Substitutions in a minibinder against a DUF982 domain-containing protein

The target was a DUF982 domain-containing protein from the Rhizobium/Agrobacterium group. Its site comprised a partly hydrophobic helical surface, bordered by basic side chains and an N-terminal loop.

Target sequence, possibly a single domain: MPFQSRYRPLVDSSWGNWDKPINLRLGRSSTHVVHSPQEALKLMSSEWPGERGDSYHQARRACLAFLKRQASPAQVRRAFLVAAAETGLLH

Starting 69-residue binder: MSEEEKAELFFSLVASVIEGMSEEQAEELIRELSDVDDDERKILLRVLEKEGKEFGEEFYDLMKKFLEQ

Co-folded model of the target and the binder:
């Protein structure tokens, strides 16, 4: 099992996953497949290649809301796609 | 899921997200995620004190700092 916790987790590594992952091109040779809001948040925090404008911040807020169970994975997916599109990362 | 299981999932997800971040980035994120109502804060603190160090000492210290504010 890739997901192990002494707290007996109720979900595996696919927790929060979207039905269809999002493919991003982050640089000349850097591509990523993003499956979930938490993966999106991590990528946005460490590897976001463009300017962090309004759409970036809206997507980040959606990711945070998801972690607090205040937004659905679908809501995050929509906001993240807007940020990725405006930054030119969608392939 | 029980409230304790929800808290454990939350800590697990946050710990996973902050891995590899700078201390400044991790602190900012945890501060934002700790803005919760009193009922949620009580549950999170109880679980954190019982089991929180298993997610890492730095994680525990930061989470406790902001949940107790």
């Amino acid at each position: 099992m890739p997901f192990q916790s002494r707290y007996r987790p109720l979900v595996d590594s696919s927790w929060g996953n979207w039905d269809k992952p999002i493919n991003l091109r982050l640089g000349r040779s850097s591509t990523h497949v993003v499956h979930s809001p938490q993966e999106a948040l991590k990528l946005m925090s460490s590897e976001w290649p463009g300017e962090r404008g309004d759409s970036y911040h809206q997507a980040r807020r959606a990711c945070l809301a998801f972690l607090k169970r205040q937004a659905s994975p679908a809501q995050v997916r929509r906001a993240f796609l807007v940020a990725a599109a405006e930054t030119g990362l969608l392939h | 899921m029980s409230e304790e299981e929800k808290a454990e999932l939350f800590f697990s997800l946050v710990a996973s997200v902050i891995e590899g971040m700078s201390e400044e980035q991790a602190e900012e994120l945890i501060r934002e995620l700790s803005d919760v109502d009193d009922d949620e804060r009580k549950i999170l603190l109880r679980v954190l004190e019982k089991e929180g160090k298993e997610f890492g000492e730095e994680f525990y210290d930061l989470m406790k700092k902001f949940l107790e504010q």

Every structure and every effect on binding was computed, not measured. Each variant introduced substitutions into the working design, meaning the best binder so far, and was compared with it. Substitutions were carried forward only where stated.

1. The substitutions p.Glu8Ser, p.Glu19Asp and p.Leu29Phe were combined. Binder Glu8 had no stable contact, Glu19 grazed target Lys42, and binder Leu29 rested on target Leu41 and Leu64. Together they produced much looser predicted binding. Ser8 stayed free, Asp19 hydrogen-bonded to target Ser5 and Lys42, and binder Phe29 met both leucines, but binder Gln25 lost its hydrogen bond to target Ser45. The larger ring may have displaced the binder's second helix.

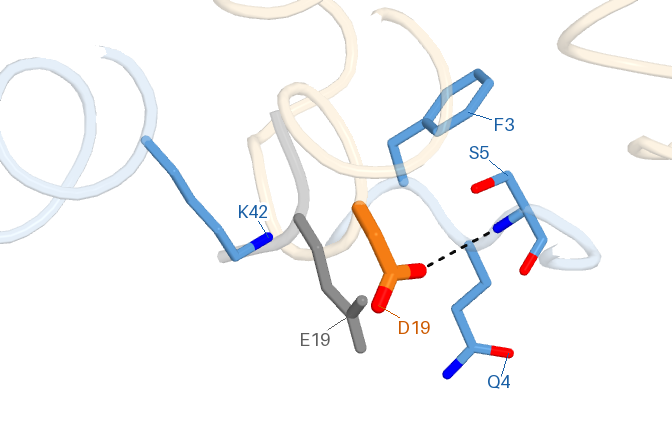
The p.Glu19Asp site, with the old side chain gray, the new one orange, and target Phe3, Gln4, Ser5 and Lys42 blue. Each close-up shows one of several predicted models, with close polar atoms joined by dashes; the discussion ignores those that don't recur across predictions.

2. This variant carried p.Lys6Gln, p.Leu13Trp and p.Leu33Trp. The lysine had touched target Arg69, the first leucine target Trp15, Gln38 and Leu67, and the second target Leu64, Leu67 and Lys68. In silico, affinity declined steeply. No reliable pose emerged; two bulky indoles may have overfilled the interface, although neither was tested alone.

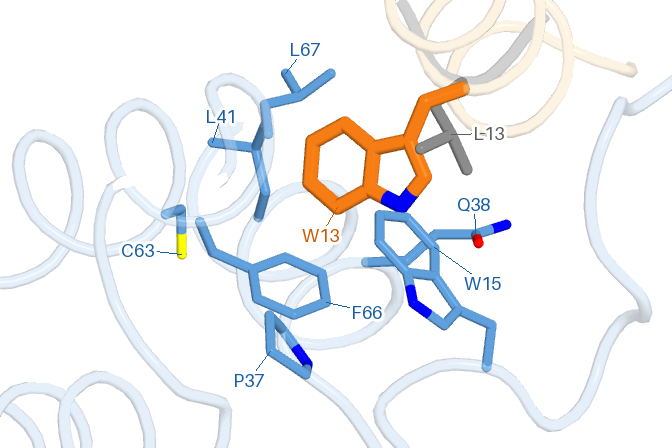
The p.Leu13Trp site with target Trp15, Gln38, Phe66 and Leu67.

3. In p.Lys6Thr, p.Leu29Glu and p.Val36Glu, the original lysine had met target Arg69, the leucine target Leu41 and Leu64, and the valine, marginally, target Lys68. The modelled interaction lost much of its strength. The binder could not be placed with confidence. A carboxylate facing hydrophobic leucines was one plausible cause.

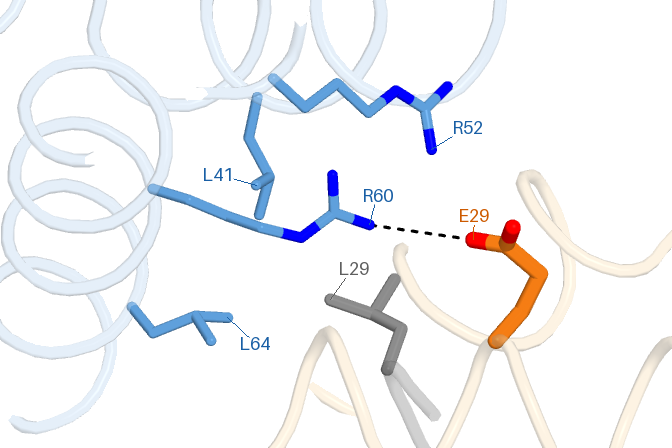
The p.Leu29Glu site with target Leu41, Arg52, Arg60 and Leu64.

4. The substitution p.Phe55Met replaced a loop residue lying against target Tyr7. It produced roughly equivalent predicted binding. Methionine preserved that contact, and binder Phe11 and Glu51 also reached the tyrosine, while binder Glu19 met target Gln4. An aromatic ring appeared unnecessary at this position.

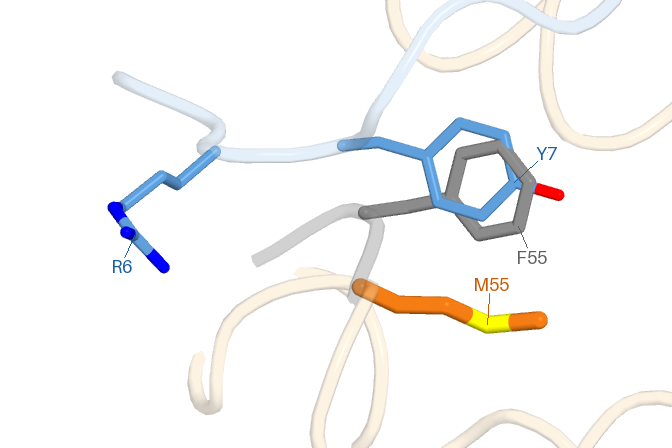
The p.Phe55Met site with target Arg6 and Tyr7, the old binder superposed on the new pose.

5. In the binder's first helix, p.Leu9Val shortened a side chain contacting target Val11 and Trp15. Computed affinity improved over the working design, and the substitution was kept. Valine retained both partners, while binder Leu29 lost contact with target Leu64. The smaller residue may have seated the helix more comfortably, but the contacts did not explain the gain.

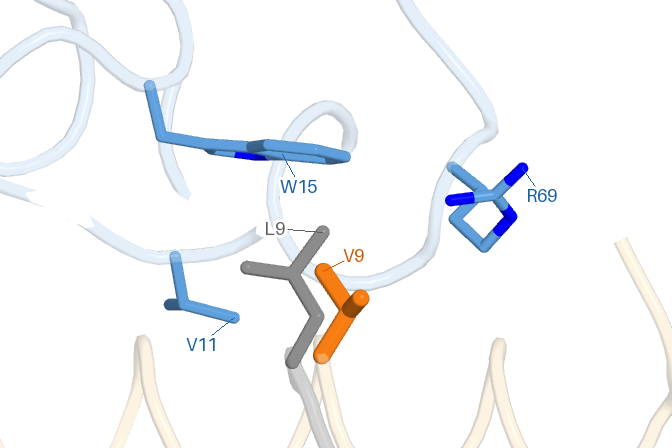
The p.Leu9Val site with target Val11, Trp15 and Arg69.

6. The pair p.Ser16Ile and p.Val17Trp replaced a serine making a backbone hydrogen bond to target Lys42 and a valine lying on target Gln38 and Leu41. The predicted interaction weakened greatly. In a shifted pose, the isoleucine met target Val11 and Asp12, and the tryptophan spread further, reaching target Pro37, Cys63, Phe66 and Leu67. Binder Val9 lost both its partners, suggesting that added bulk had levered the helix out of position.

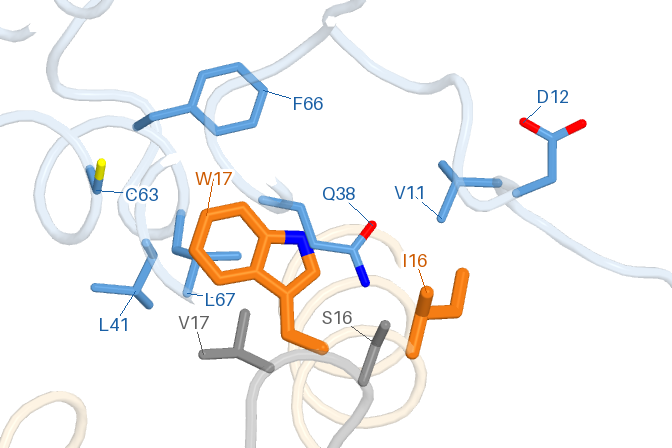
The p.Val17Trp and p.Ser16Ile sites with target Val11, Asp12, Gln38, Leu41 and Phe66.

7. The substitution p.Met63Phe altered a fourth-helix residue with no persistent target contact. It left predicted binding essentially unchanged. Phenylalanine likewise stayed clear of the target, which probably explained the tolerance.

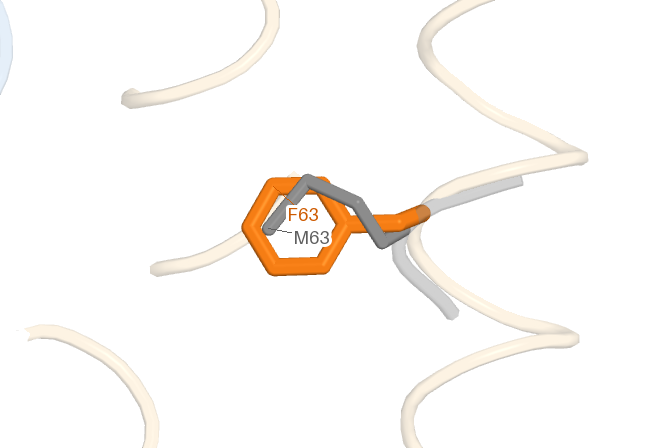
The p.Met63Phe site, the old binder superposed on the new pose, with no target residue near enough to draw.

8. With p.Leu13Val, a side chain set among target Val11, Trp15, Gln38 and Leu67 was shortened. In silico, affinity declined relative to the working design. Valine kept all but target Val11. Its reduced reach seemingly outweighed new contacts from binder Ser12 to target Leu10 and from binder Glu40 to target Arg69.

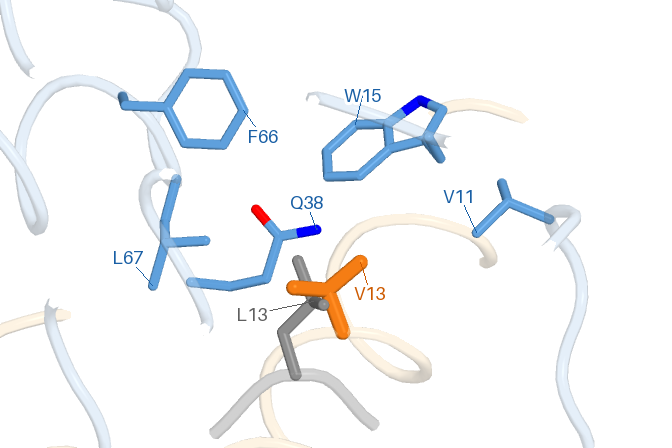
The p.Leu13Val site with target Val11, Trp15, Gln38 and Leu67.

9. The substitution p.Ser16Asn changed the residue whose backbone bonded to target Lys42. The modelled interaction kept about the same strength. That bond survived a shift in pose, as might be expected of a main-chain contact. Binder Val17 gained contact with the same lysine while binder Glu19 lost its bond to it, perhaps an even trade.

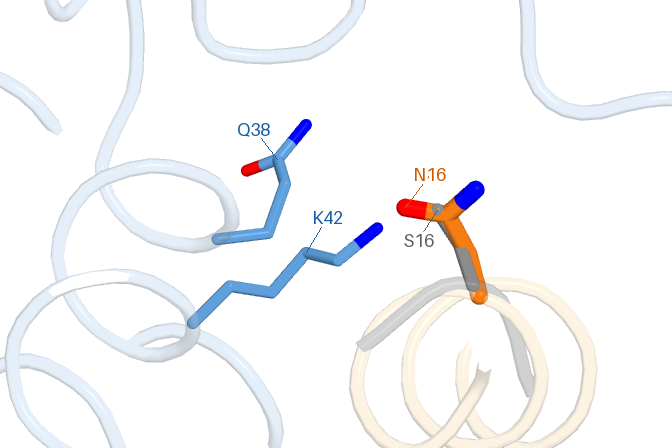
The p.Ser16Asn site with target Gln38 and Lys42.

10. This variant combined p.Ser12Asp, p.Glu32Met and p.Leu33Val. The serine had skimmed target Val11, the glutamate had formed a salt bridge with target Arg60 and touched Leu64, and the leucine had covered target Leu64, Leu67 and Lys68. Predicted binding was far looser. Aspartate engaged target Pro9, Leu10 and Val11, but methionine kept only target Leu64, and valine scarcely reached the former partners. Losing the salt bridge may have contributed.

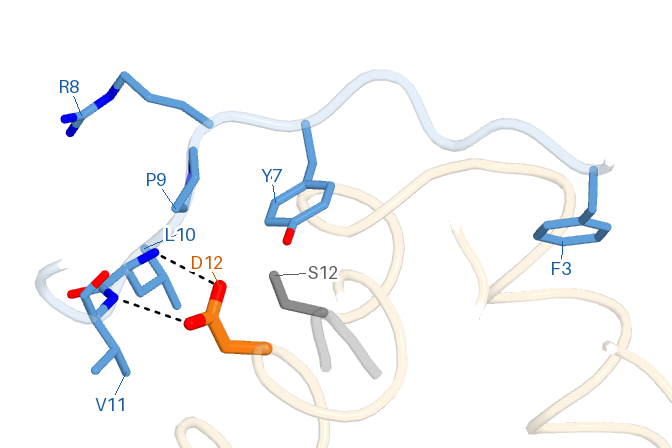
The p.Ser12Asp site with target Pro9, Leu10 and Val11.

11. The substitutions p.Phe10Leu, p.Leu13Met and p.Val17Ala altered one face of the first helix, which had contacted target Val11, Trp15, Gln38, Leu41 and Leu67. Computed affinity fell far below that of the working design. No dependable pose was obtained. Shrinking both hydrophobic neighbours of binder position 13 may have removed too much packing.

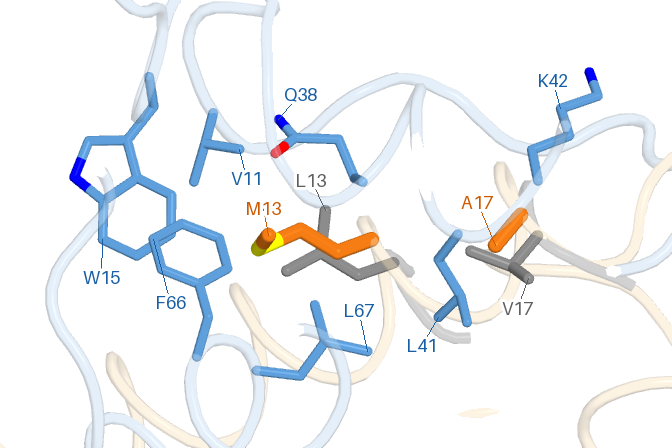
The p.Leu13Met and p.Val17Ala sites with target Trp15, Gln38, Leu41 and Leu67.

12. The pair p.Lys6Trp and p.Glu19Asp replaced a lysine beside target Arg69 and a glutamate whose backbone bonded to target Lys42. It produced tighter predicted binding, and both substitutions were carried forward. Tryptophan lay against the arginine, which gained salt bridges to binder Glu3 and Glu40. Aspartate kept the existing bond and added one to the backbone of target Ser5. Removing a positive charge beside the arginine plausibly helped, although the two contributions were not separated.

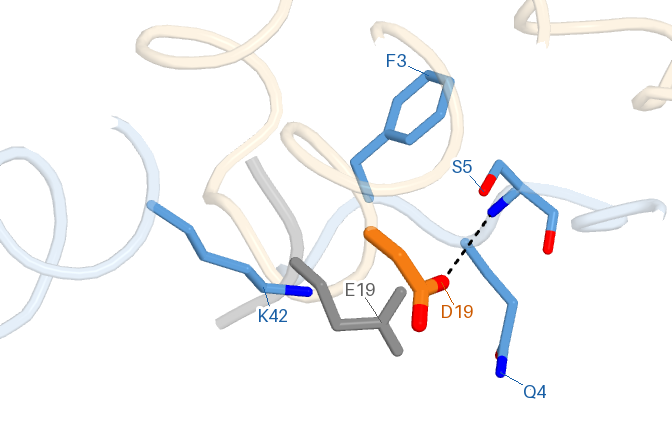
The p.Glu19Asp site with target Phe3, Gln4, Ser5 and Lys42.

13. The substitution p.Ser12Asn enlarged a residue then resting on target Val11. In silico, affinity was on par with the working design. Asparagine instead contacted target Tyr7, Arg8 and Leu10 and hydrogen-bonded to that arginine's backbone. These contacts may only have repaid the cost of removing water from the amide.

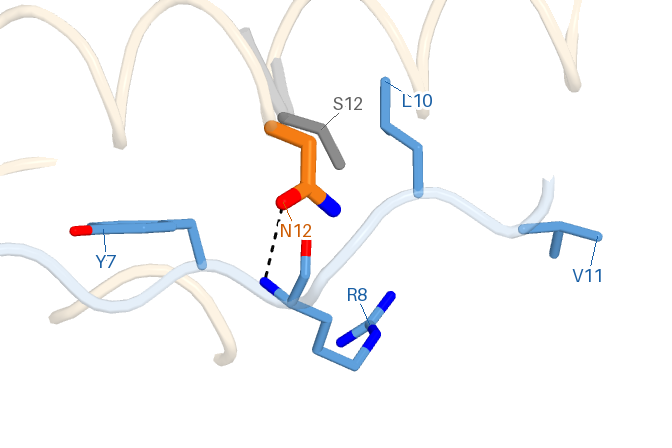
The p.Ser12Asn site with target Tyr7, Arg8, Leu10 and Val11.

14. This variant carried p.Ser16Leu, p.Phe55Gln and p.Gly56Tyr. The serine had contacted target Tyr7 and Lys42, the phenylalanine had touched target Leu10 and shared a main-chain hydrogen bond with target Arg6, and the glycine had grazed that arginine. The predicted interaction held its strength. Leucine kept the backbone bond to target Lys42, glutamine only brushed target Arg8, and tyrosine found no lasting partner. These loop positions apparently contributed little.

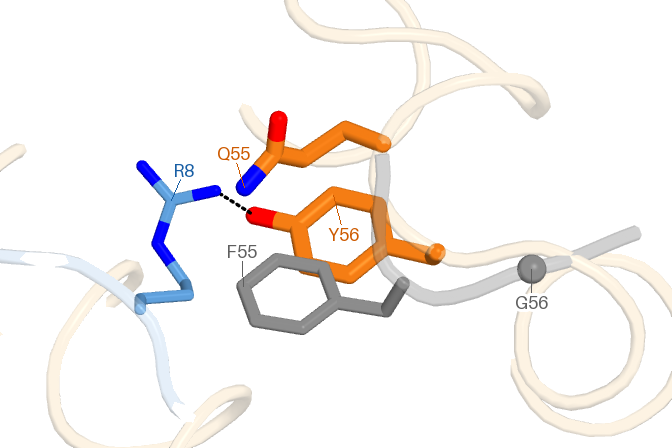
The p.Phe55Gln and p.Gly56Tyr sites with target Arg8, the old binder superposed on the new pose.

15. In p.Ile18Val, p.Glu40Asp and p.Ile43Leu, the original residues had, respectively, touched target Phe3, formed a salt bridge with target Arg69, and lacked a stable partner. Modelled binding became tighter, and all three were kept. Valine and aspartate preserved those contacts, while leucine just reached the arginine. Binder Trp6 gained target Lys68, and binder Val9 and Leu13 gained target Leu10. The binder may have settled more closely, but no single substitution could be credited.

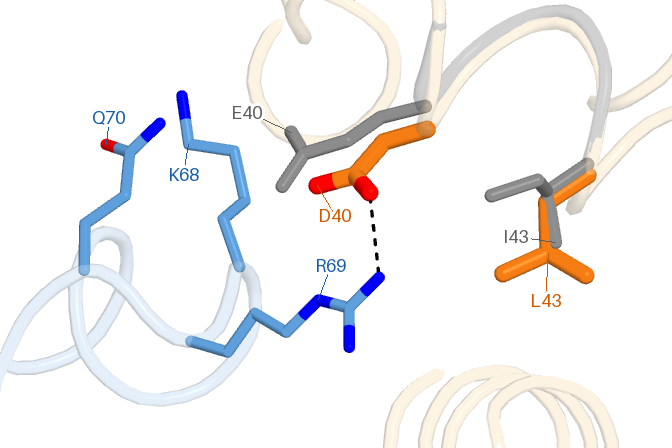
The p.Glu40Asp and p.Ile43Leu sites with target Lys68, Arg69 and Gln70.

16. The substitutions p.Ala26Tyr, p.Leu43Glu and p.Gly56Tyr replaced an alanine against target Phe3 and residues lightly touching target Arg69 and Arg6, respectively. Computed affinity dropped sharply. The pose was too uncertain to assign contacts. Since binder Tyr56 had been tolerated in variant 14, crowding at position 26 or the new charge at position 43 seemed likelier causes.

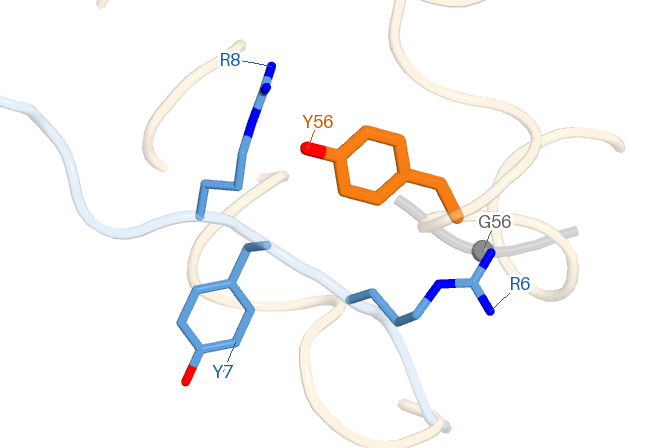
The p.Gly56Tyr site with target Arg6, Tyr7 and Arg8, the variant superposed on the earlier pose.

17. This variant combined p.Phe10Leu, p.Gln25Glu and p.Glu54Gln. The phenylalanine had lain on target Leu67, the glutamine had bonded to the backbone of target Ser45, and the glutamate had made a backbone bond to target Arg6 and a salt bridge with target Arg8. The predicted interaction lost strength. Binder Leu10 kept its partner, Glu25 switched to a salt bridge with target Arg52, and binder Gln54 kept only the backbone bond. Binder Trp6 gained contacts, while Val9, Ala15 and Ser16 lost some, suggesting a less favorable seating of the first helix.

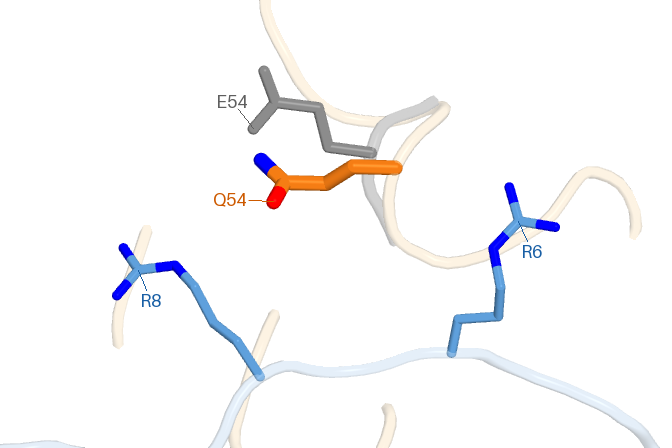
The p.Glu54Gln site with target Arg6 and Arg8.

18. The substitutions p.Ser12Asn, p.Leu13Lys and p.Leu33Ala were combined. The serine had contacted target Arg8 and Leu10, the first leucine target Leu10, Trp15, Gln38 and Leu67, and the second target Leu64, Leu67 and Lys68. They produced tighter predicted binding and were retained. Lysine ran along target Trp15, Gln38, Phe66 and Leu67 and hydrogen-bonded to the backbone of target Ser14. Asparagine met target Tyr7, Arg8 and Trp15, whereas alanine hardly touched the target. Lysine's long hydrocarbon stem may have replaced leucine's packing while its amine added a polar anchor, although its effect was not isolated.

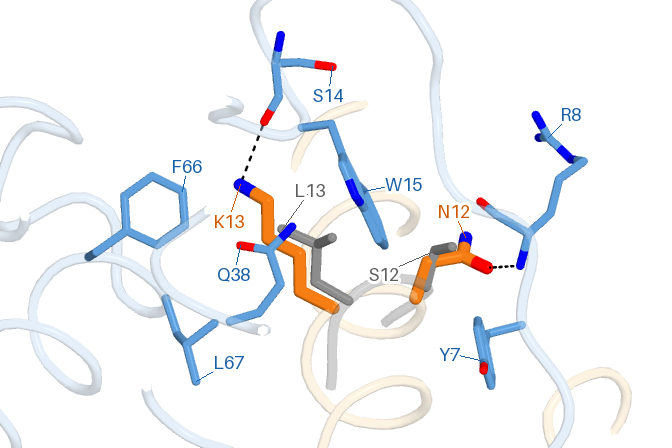
The p.Leu13Lys and p.Ser12Asn sites with target Tyr7, Arg8, Ser14, Trp15 and Phe66.

Variant 18 was the best design overall, with a confidently modelled interface and far stronger predicted binding than the start. It carried p.Lys6Trp, p.Leu9Val, p.Ser12Asn, p.Leu13Lys, p.Ile18Val, p.Glu19Asp, p.Leu33Ala, p.Glu40Asp and p.Ile43Leu.

Final binder sequence: MSEEEWAEVFFNKVASVVDGMSEEQAEELIREASDVDDDDRKLLLRVLEKEGKEFGEEFYDLMKKFLEQ

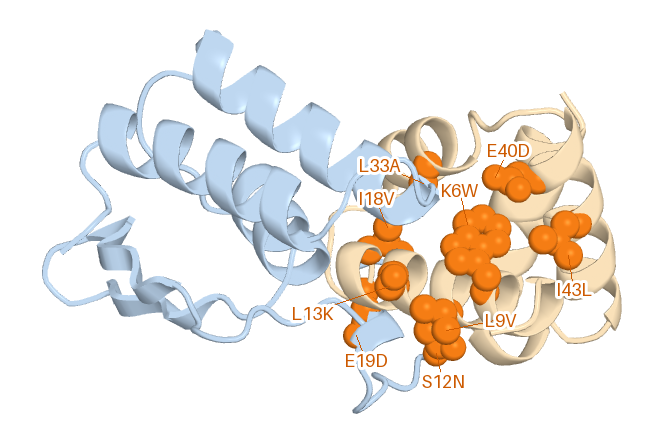
The final complex, with the target pale blue, the binder pale orange, and side chains differing from the start as orange spheres.

The predictions favored an interface carried by the binder's first helix, with closely fitted side chains. Valine was preferred to leucine at position 9, and the best designs retained Phe10 against target Leu67 and binder Val17 against target Gln38 and Leu41. Position 13 appeared to need reach toward target Trp15 and Leu67: leucine outperformed valine, and lysine served in the best combination.

At the basic rim, the predictions favored acidic partners, with binder Glu3 and Asp40 pairing with target Arg69, binder Trp6 lying alongside, and binder Glu32 pairing with target Arg60. Binder Asn12, Asp19 and Gln25 supplied hydrogen bonds to the target backbone, and the compact binder residues Val18 and Ala26 helped accommodate target Phe3. Binder positions 55 and 63 were permissive, and position 33 did not require a large side chain.

The predictions disfavored variants with bulky aromatics at binder positions 13, 17, 26, 29 or 33, glutamate at 29 or 43, smaller residues at 10 or 17, or no acid at 32. Those cautions were inferred from combined substitutions, so the share of each position remained uncertain.